# Fitting an antibody to an RNA polymerase sigma factor

A tyrosine on a helix, with leucines nearby and several arginines beyond, marks this site on an RNA polymerase sigma factor from Pseudomonadota. The binder is an antibody Fv. Every structure and outcome here is a computed prediction, and nothing has been measured.

Target: MHQANASAPAEDPSELIARVCRRDLRAFECLYRDYHPRLTRFLTSMIRRPQLVEEVLNDTMLVVWNQPERYNGASKLSTWIFAIAYRKALMALQRQDDPVDDGRAESRASAEAGPEDELGQRQVRKILLKAIGELSPDHRTVVDLTYFHEIGYREIAEIMDCPVDTVKTRMFHARRHLRRRLAGGLADWL

Starting design: VH: EVQLVQSGAEVKKPGSSVKVSCKASGGAFILSRISWVRQAPGQGLEWMGAITIFSGITNYAQKFQGRVTITADESTSTAYMELSSLRSEDTAVYYCARQLVDAADLDYWGQGTLVTVSS VL: NFMLTQPHSVSESPGKTVTISCTRSSGDNIDNFVQWYQQRPGSAPTTVIYEGDERPSGVPDRFSGSIDSSSNSASLTISGLKTEDEADYYCQSVGDSGLIMIFGGGTKLTVL

Structure prediction before any mutation:
């Protein structure tokens, strides 16, 4: 008999945060495990140095542990956590303790062309991530939150502390930039 | 060339479920958001929901929240839409349609799948 | 969310110009996130305008789109009407969240 193991029990995020309010360390460990890769990806779009990414991530989750009752349920839990992370990332960057080059994201090293068909999907994904990395910081944040974090424009506006119309404008321009870059790199795939 | 090929027509009883498949070919499936749009006889287009392939994230129209489940299998380049608790007003042609991540429109559509719900 | 209202039908003679409106009922103002689709009987829709005024490759330049913020509406204009333009036309925008799509009710164009 063969049975696939679940990695961890899937739990309702609102139930997990309520348990954290009751100081349940296991509930917090579940949230931390769930949010660590998500926050790492998000914060890497803003911060180049991995040590600073980890510092901001841990500071974010420390707020969740120390002040879970600040989550009032008016927005999704993810919106609340990402707003904390965004604010802490901006504060970390403005202190200039770990300055990063403006407008450049470090791209992954180019892989040599491998076997034809198997590397096609990998190449397409790499071209997409490179094009996203070439966006301005504000455009890149909107694209990242929308496409990789299931976060809508009103929630993004809350996270980034800007009007919803600004979020829409940033997405519009980001899509036009992506279209130009992807057409040059992906013509055969589109 | 890009193609979306859907599963065949189905006849269902009220209260049951239907699962429609949509197999993509000739394009970069991973760069796609696959939407499901239905059209009742003589009626307009109604968006039901979508899945963003590279992230696995789904979004549903409020009307269908709780009844629709959209999934995808990257290895077969196939998206699925399952609608539960079927009623007679769910009789419609169901389309899948593609939106690339850099595009605003649904640029390729499947041929449509007629689902008939009758007692 | 909001509704997109289109006239139920429009008609015009071959060679003339027709304009189909798409009015947003509430919420944020209409913007460049408007697409237009043509659907012939028995067929899936196809894009004729995206991002308010852009044409996909292969769509004749007699199809044009525009946005009028003061009336909170988008318009599809077809000049030099041909009998092959007889179809249903749908506008489409995104919901306030940016994550959902909303279609207009559709307009039946008759070319007489």
């Amino acid at each position: 008999m063969h049975q696939a193991n679940a990695s961890a029990p899937a739990e309702d995020p609102s139930e997990l945060i309520a348990r954290v309010c009751r100081r349940d360390l296991r509930a917090f460990e579940c949230l931390y495990r769930d949010y660590h890769p998500r926050l790492t990806r998000f914060l890497t779009s803003m911060i180049r140095r991995p040590q600073l990414v980890e510092e901001v991530l841990n500071d974010t989750m420390l707020v969740v542990w120390n002040q879970p009752e600040r989550y009032n349920g008016a927005s999704k839990l993810s919106t609340w956590i990402f707003a904390i992370a965004y604010r802490k990332a901006l504060m970390a960057l403005q202190r200039q303790d770990d300055p990063v080059d403006d407008g450049r994201a470090e791209s992954r090293a180019s892989a040599e062309a491998g076997p034809e068909d198997e590397l096609g999907q990998r190449q397409v994904r790499k071209i997409l991530l490179k094009a996203i990395g070439e966006l301005s910081p504000d455009h890149r944040t909107v694209v990242d939150l929308t496409y990789f974090h299931e976060i809508g424009y009103r929630e993004i506006a809350e996270i980034m502390d800007c009007p919803v119309d600004t979020v829409k404008t940033r997405m519009f321009h980001a899509r036009r930039h992506l279209r130009r870059r992807l057409a040059g790199g992906l013509a055969d795939w589109l | 060339e890009v193609q979306l090929v859907q599963s065949g027509a189905e006849v269902k009883k009220p209260g049951s479920s239907v699962k429609v498949s949509c197999k993509a070919s000739g394009g970069a499936f991973i760069l796609s958001r696959i939407s499901w749009v239905r059209q009742a006889p003589g009626q307009g287009l109604e968006w039901m929901g979508a899945i963003t392939i590279f992230s696995g994230i789904t979004n549903y129209a409020q009307k269908f929240q709780g009844r629709v489940t959209i999934t995808a299998d990257e290895s077969t380049s196939t998206a699925y839409m399952e609608l539960s608790s079927l009623r007679s007003e769910d009789t419609a042609v169901y389309y899948c349609a593609r939106q690339l991540v850099d595009a605003a429109d649904l640029d390729y559509w499947g041929q449509g799948t007629l689902v008939t719900v009758s007692s | 969310n909001f509704m997109l209202t289109q006239p139920h039908s429009v008609s015009e003679s071959p060679g003339k110009t027709v304009t189909i409106s798409c009015t947003r009922s509430s919420g944020d103002n209409i913007d460049n996130f408007v697409q237009w689709y043509q659907q012939r009987p028995g067929s899936a829709p196809t894009t004729v305008i995206y991002e308010g005024d852009e044409r996909p490759s292969g769509v004749p330049d007699r199809f044009s789109g525009s946005i009028d913020s003061s009336s909170n509406s988008a318009s599809l204009t077809i000049s030099g009407l041909k009998t092959e333009d007889e179809a249903d036309y749908y506008c489409q925008s995104v919901g306030d969240s940016g994550l959902i799509m909303i279609f207009g009710g559709g307009t039946k164009l008759t070319v007489l």

Numbering is sequential along each chain, with no antibody scheme. Binder residues are marked heavy or light, and all others are the target's. Each round is compared with the working design, the best so far, and substitutions carry forward only when the variant ranks higher.

## Hydrophobic contacts in CDR-H1, H2 and L1

Q: In round 1, what do heavy Phe54Tyr and light Phe33Ser do together?

A: The variant ranks lower. Heavy Phe54 rests against Leu128, Tyr147 and Phe148, and light Phe33 against Tyr153, Lys168 and Phe172. Both positions become more polar, but the variant cannot be placed reliably, and this round does not separate their effects.

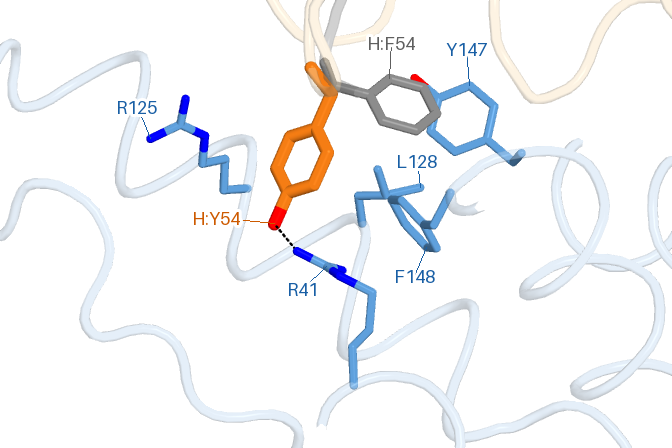
Heavy Phe54Tyr near Leu128, Tyr147 and Phe148, with the old side chain gray, the new one orange and target residues blue. In every panel, a dashed line is a polar contact in that particular model; a bond that most other predictions lack is treated as absent in the text.

Q: How does heavy Ile30Leu fare in round 2?

A: It ranks lower. The isoleucine lies against Gln121 and Arg125. Leucine branches at a different carbon, so shape may matter, though there is no trustworthy model of the new complex to show how.

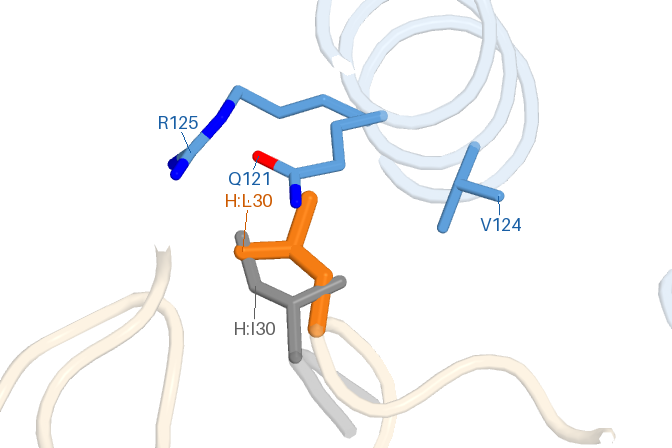
Heavy Ile30Leu beside Gln121, Val124 and Arg125.

Q: What happens with light Phe33Glu in round 3?

A: It ranks higher and becomes the working design. The ring's contacts with Tyr153, Lys168 and Phe172 give way to a salt bridge with Arg175. Pairing with that positive charge appears to be worth more than aromatic packing here.

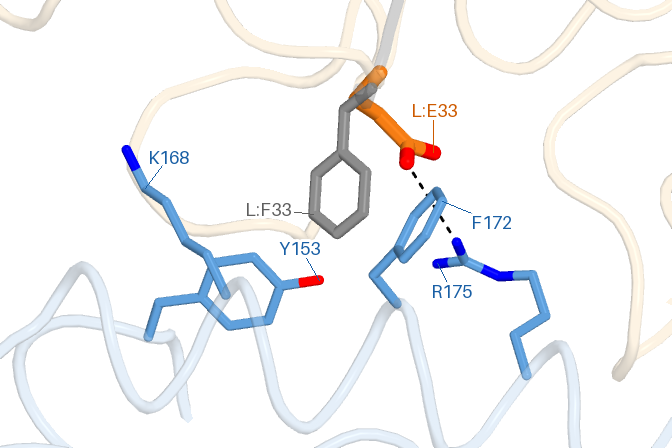
Light Phe33Glu with Tyr153, Lys168, Phe172 and Arg175.

## Around Arg179, Tyr147 and Tyr153

Q: Round 4 combines heavy Leu100Asn with light Glu51Arg. Where does it land?

A: Lower than the working design. Heavy position 100 has no lasting contact before or after. Light Glu51 forms salt bridges with Arg176 and Arg179, whereas arginine keeps only the contact with Phe172 and puts a positive charge near Arg179. Repulsion plausibly contributes.

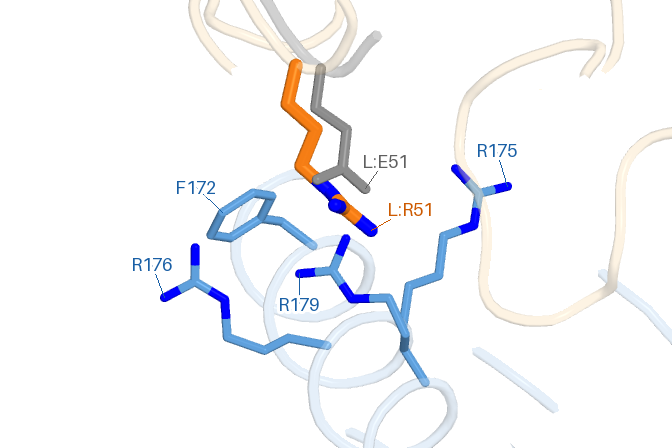
Light Glu51Arg with Phe172, Arg175, Arg176 and Arg179.

Q: What follows from heavy Asn59Tyr and heavy Val101Thr in round 5?

A: The pair ranks far lower. Heavy Asn59 only grazes Glu150, while heavy Val101 sits against Tyr147 and hydrogen-bonds to it through its own backbone. A hydroxyl may suit that greasy spot poorly, but without a dependable pose the cause stays open.

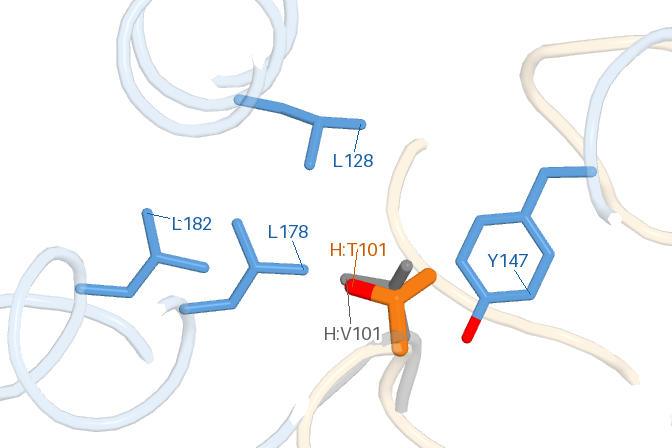
Heavy Val101Thr, laid onto the earlier design's pose, near Leu128, Tyr147, Leu178 and Leu182.

Q: And heavy Ser55Met with heavy Val101Gln, in round 6?

A: This variant ranks lower. Methionine keeps serine's contact with Phe148 but loses its hydrogen bond to the Tyr147 backbone. Glutamine gives up valine's hold on Tyr147 and meets Leu128. Heavy Phe54 and heavy Asp102 also lose backbone hydrogen bonds to Arg125 and Arg179, respectively, which new CDR-H1 contacts with Val124 and Trp189 apparently cannot offset.

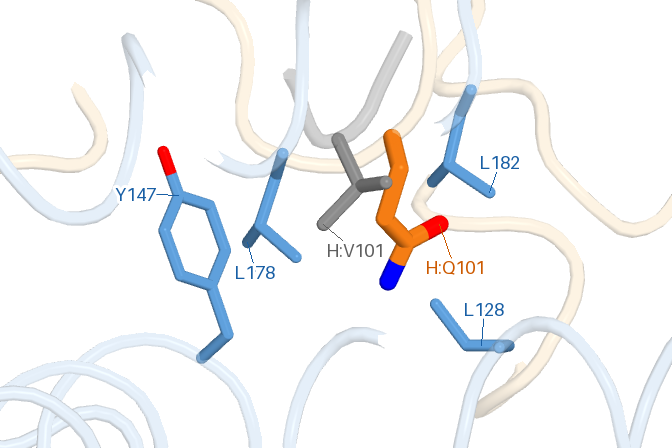
Heavy Val101Gln among Leu128, Tyr147, Leu178 and Leu182.

Q: Round 7 tries light Ser97Met. What is the result?

A: It ranks lower. A backbone-to-backbone hydrogen bond with Tyr153 becomes a simple packing contact, and light Leu99 leaves Gly152. Although light Asp28 gains a salt bridge with Arg154, the close fit to this target loop seems to count for more.

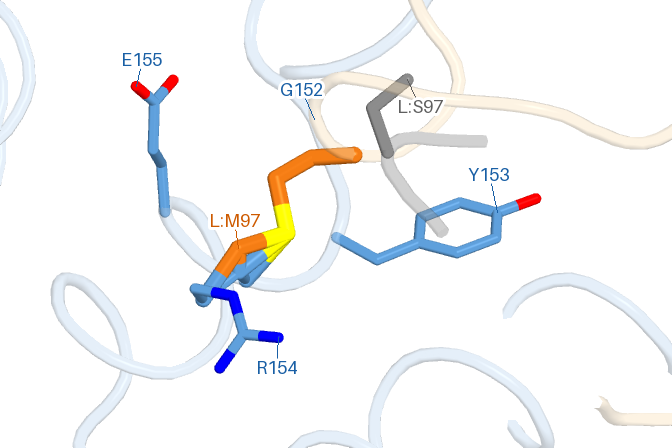
Light Ser97Met beside Gly152, Tyr153, Arg154 and Glu155.

Q: How does heavy Ala103Ile compare in round 8?

A: The variant ranks lower. Both side chains merely brush Arg175 and Arg179, so the contacts do not explain the difference.

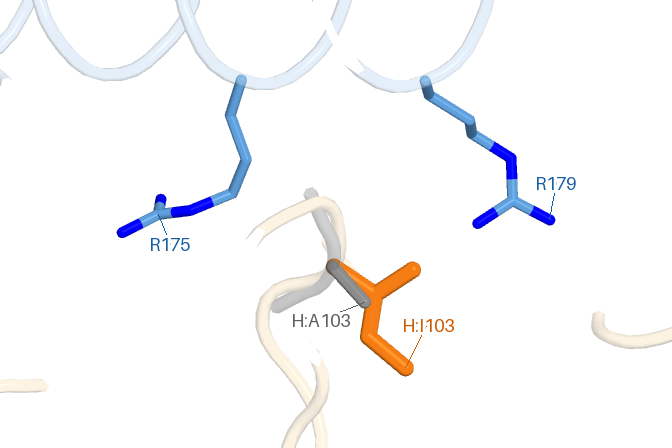
Heavy Ala103Ile near Arg175 and Arg179.

## The Arg125 and Arg176 helices

Q: What does heavy Phe54Tyr do alone, in round 9?

A: It ranks far lower. Phenylalanine nestles against Leu128, Tyr147 and Phe148, with its backbone hydrogen-bonded to Arg125. Tyrosine adds only a hydroxyl, which may lack room or a polar partner there. That remains an inference, since no reliable pose emerges.

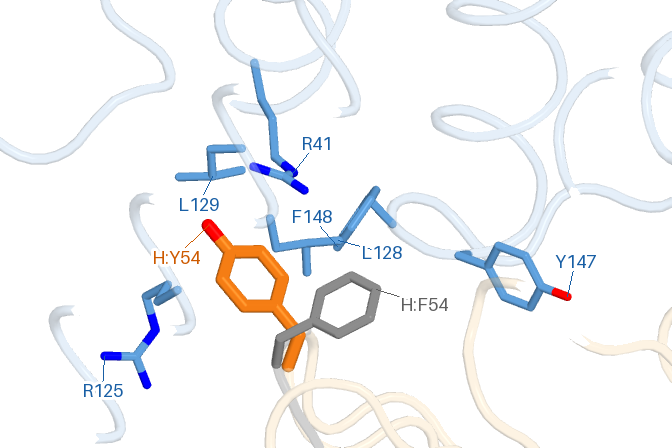
Heavy Phe54Tyr with Arg125, Leu128, Leu129, Tyr147 and Phe148.

Q: Where does light Glu51Gln place in round 10?

A: It ranks lower. Glutamine still touches Phe172 but cannot form the salt bridges to Arg176 and Arg179, and light Glu54 loses its own bridge to Arg176. Heavy Ala28 gains contact with Trp189. Because the side chain's shape hardly changes, the missing charge is the likely cost.

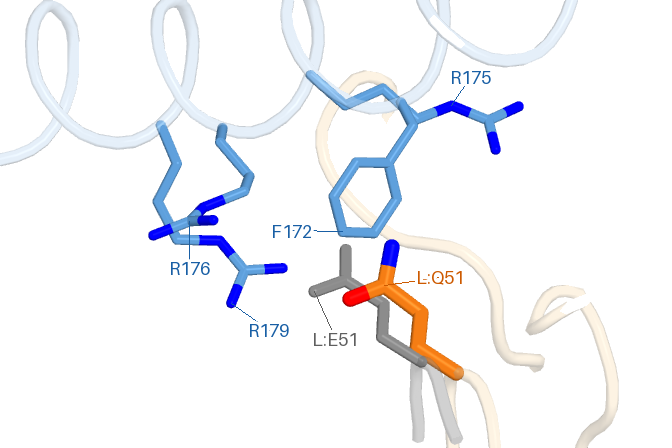
Light Glu51Gln with Phe172, Arg176 and Arg179.

Q: Round 11 pairs heavy Ile30Trp with light Glu54Tyr. How do they fare?

A: Together they rank lower. Tryptophan keeps the contact with Arg125 and trades Val124 for Leu128, while heavy Phe54 loses its backbone bond to Arg125. Tyrosine replaces a salt bridge to Arg176 with a hydrogen bond and packing. Either the added bulk or the lost charge could be responsible.

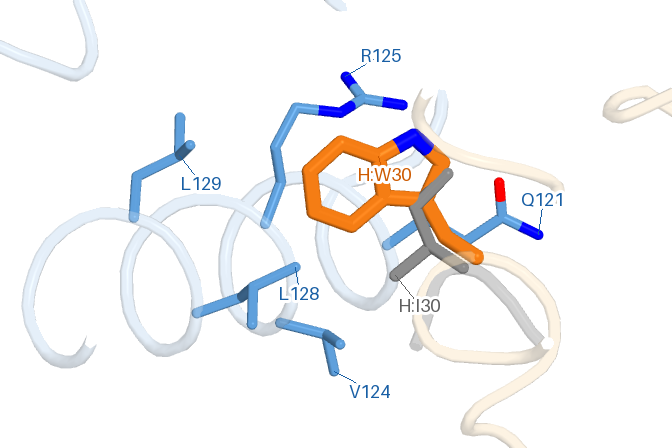
Heavy Ile30Trp beside Val124, Arg125 and Leu128.

## The CDR3 loops near Arg154 and Arg175

Q: What comes of light Asp96Trp in round 12?

A: It ranks lower. Aspartate scarcely reaches Tyr153, while tryptophan leans on Arg154. The new contact does not explain the drop, though removing an acid near a basic residue may matter.

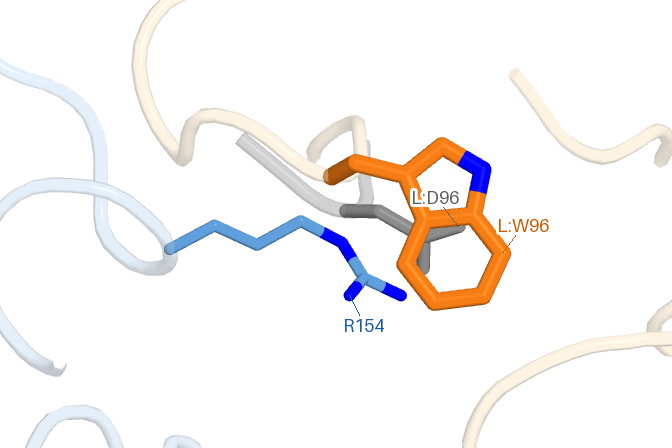
Light Asp96Trp beside Arg154.

Q: What about heavy Ala104Leu in round 13?

A: This one ranks higher and carries forward. Alanine hardly reaches Arg175, whereas leucine packs against it, probably using the arginine's long hydrocarbon stem. Light Asp31 gains a salt bridge to Lys168, and backbone hydrogen bonds link heavy Ala28 to Trp189 and heavy Thr58 to Glu150. These gains seem to outweigh light-chain contacts lost at Gly152, Phe172 and Arg176.

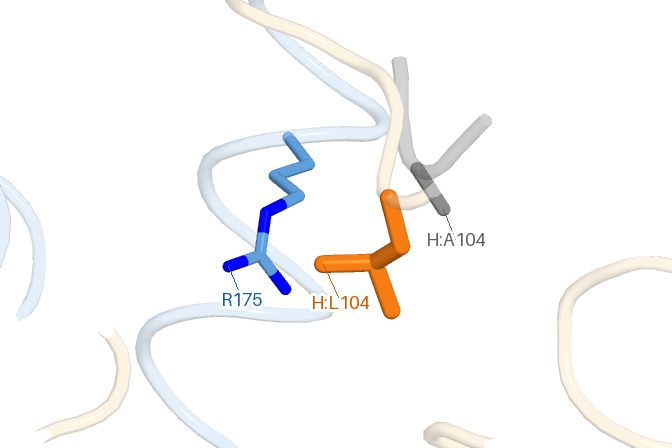
Heavy Ala104Leu beside Arg175.

## The surfaces around Leu128 and Tyr153

Q: How does round 14, heavy Leu31Phe, turn out?

A: It ranks lower. Leucine touches Val124 and Leu128. The ring keeps Leu128 and reaches Leu182, Leu186 and Leu190, but leaves Val124, and heavy Thr58 loses its bond to Glu150. The wider reach may come at the price of a shifted fit.

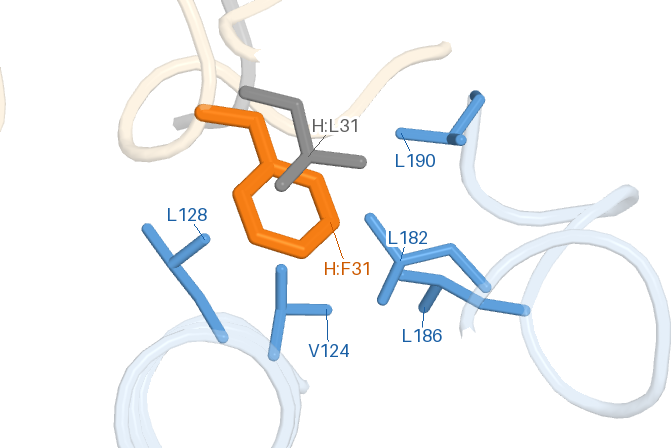
Heavy Leu31Phe among Val124, Leu128, Leu182, Leu186 and Leu190.

Q: Round 15 makes light Glu33Tyr and light Glu51Asp. What is their effect?

A: The variant ranks lower. Tyrosine meets Phe172 and hydrogen-bonds to the Lys168 backbone, giving up glutamate's links to Tyr153 and Arg175. Aspartate loses the salt bridge to Arg179, perhaps because it is shorter. Both lost charge pairs may contribute.

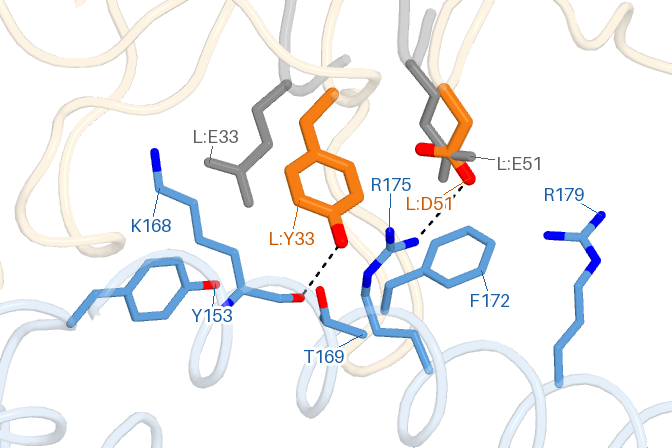
Light Glu33Tyr and light Glu51Asp with Tyr153, Lys168, Phe172, Arg175 and Arg179.

Q: What do heavy Asp102Phe and light Gly98Ser bring in round 16?

A: The pair ranks higher, and both join the working design. Aspartate engages Arg179, whereas phenylalanine settles among Leu128, Ile132, Val143, Tyr147, Leu178 and Leu182, a hydrophobic pocket suited to a ring. Glycine only skims Tyr153, whereas serine hydrogen-bonds to it and to Arg175. Light Asp96 gains a backbone bond to Tyr153, and light Leu99 meets Tyr147 as heavy Phe54 and heavy Ser55 let go of it. Either substitution, or both, could account for the rise.

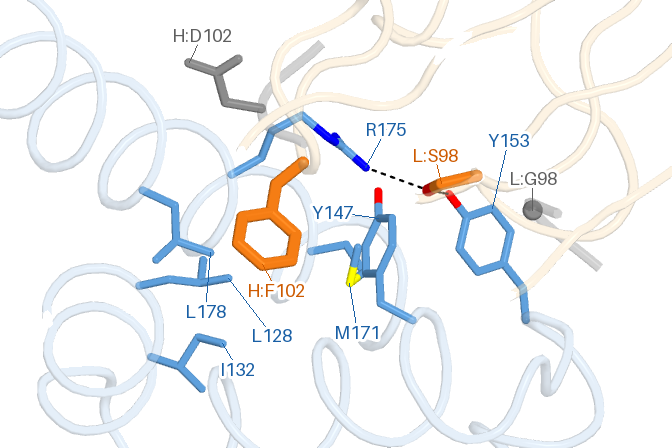
Heavy Asp102Phe and light Gly98Ser with Leu128, Ile132, Tyr147, Tyr153, Arg175 and Leu178.

Q: Where does light Gly95Phe stand in round 17?

A: It ranks lower. Glycine lies just within reach of Tyr153, and phenylalanine finds no stable partner on the target. The contacts say little, but the ring may disturb its own loop.

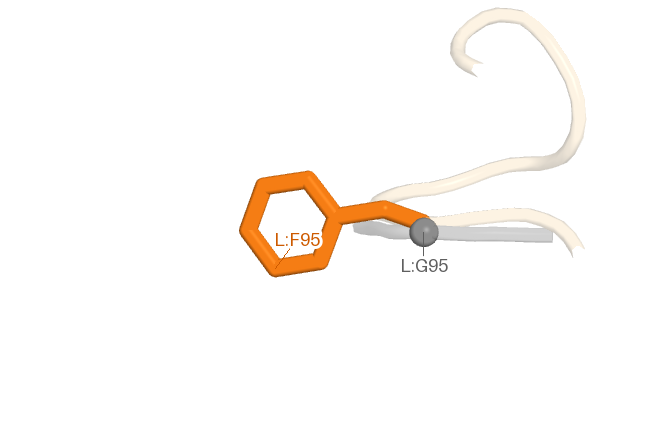
Light Gly95Phe, with no target residue close enough to be drawn.

## The whole interface

The best design is the one from round 16, which ranks far higher than the start and has a confidently predicted interface. It carries heavy Asp102Phe, heavy Ala104Leu, light Phe33Glu and light Gly98Ser.

Final design: VH: EVQLVQSGAEVKKPGSSVKVSCKASGGAFILSRISWVRQAPGQGLEWMGAITIFSGITNYAQKFQGRVTITADESTSTAYMELSSLRSEDTAVYYCARQLVFALDLDYWGQGTLVTVSS VL: NFMLTQPHSVSESPGKTVTISCTRSSGDNIDNEVQWYQQRPGSAPTTVIYEGDERPSGVPDRFSGSIDSSSNSASLTISGLKTEDEADYYCQSVGDSSLIMIFGGGTKLTVL

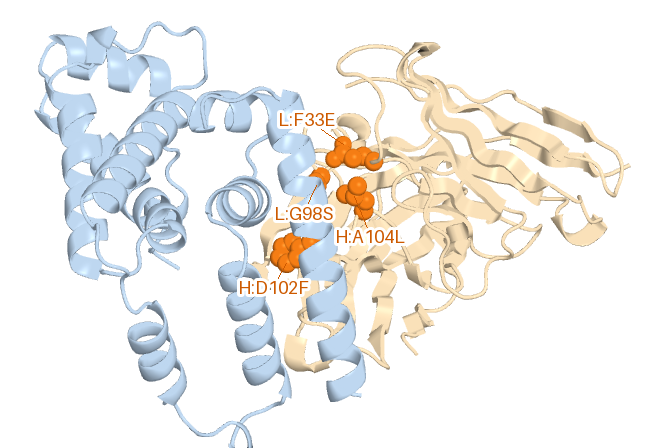
The final complex, with the target pale blue, the binder pale orange and side chains that differ from the start as orange spheres.

Around Leu128, the predictions favor hydrophobic side chains of particular shapes: isoleucine at heavy 30, leucine at heavy 31 and phenylalanine at heavy 54. They also favor phenylalanine at heavy 102, in the pocket beside Tyr147, together with a hydrogen-bonding serine at light 98, although these two are tested only as a pair.

Along the basic helix, they favor glutamate at light 33 to pair with Arg175 and leucine at heavy 104 to lie against it. Light Asp28 and light Asp31 meet Lys168, and heavy Asp105 meets Arg179. Light Glu51 and heavy Val101 are not among the final contacts, yet every variant replacing them ranks lower.

The predictions disfavor a hydroxyl on the heavy 54 ring, a neutral or positive replacement at light 51, and extra bulk at heavy 31, heavy 103 or light 95 to 97, even where a larger side chain touches more of the target.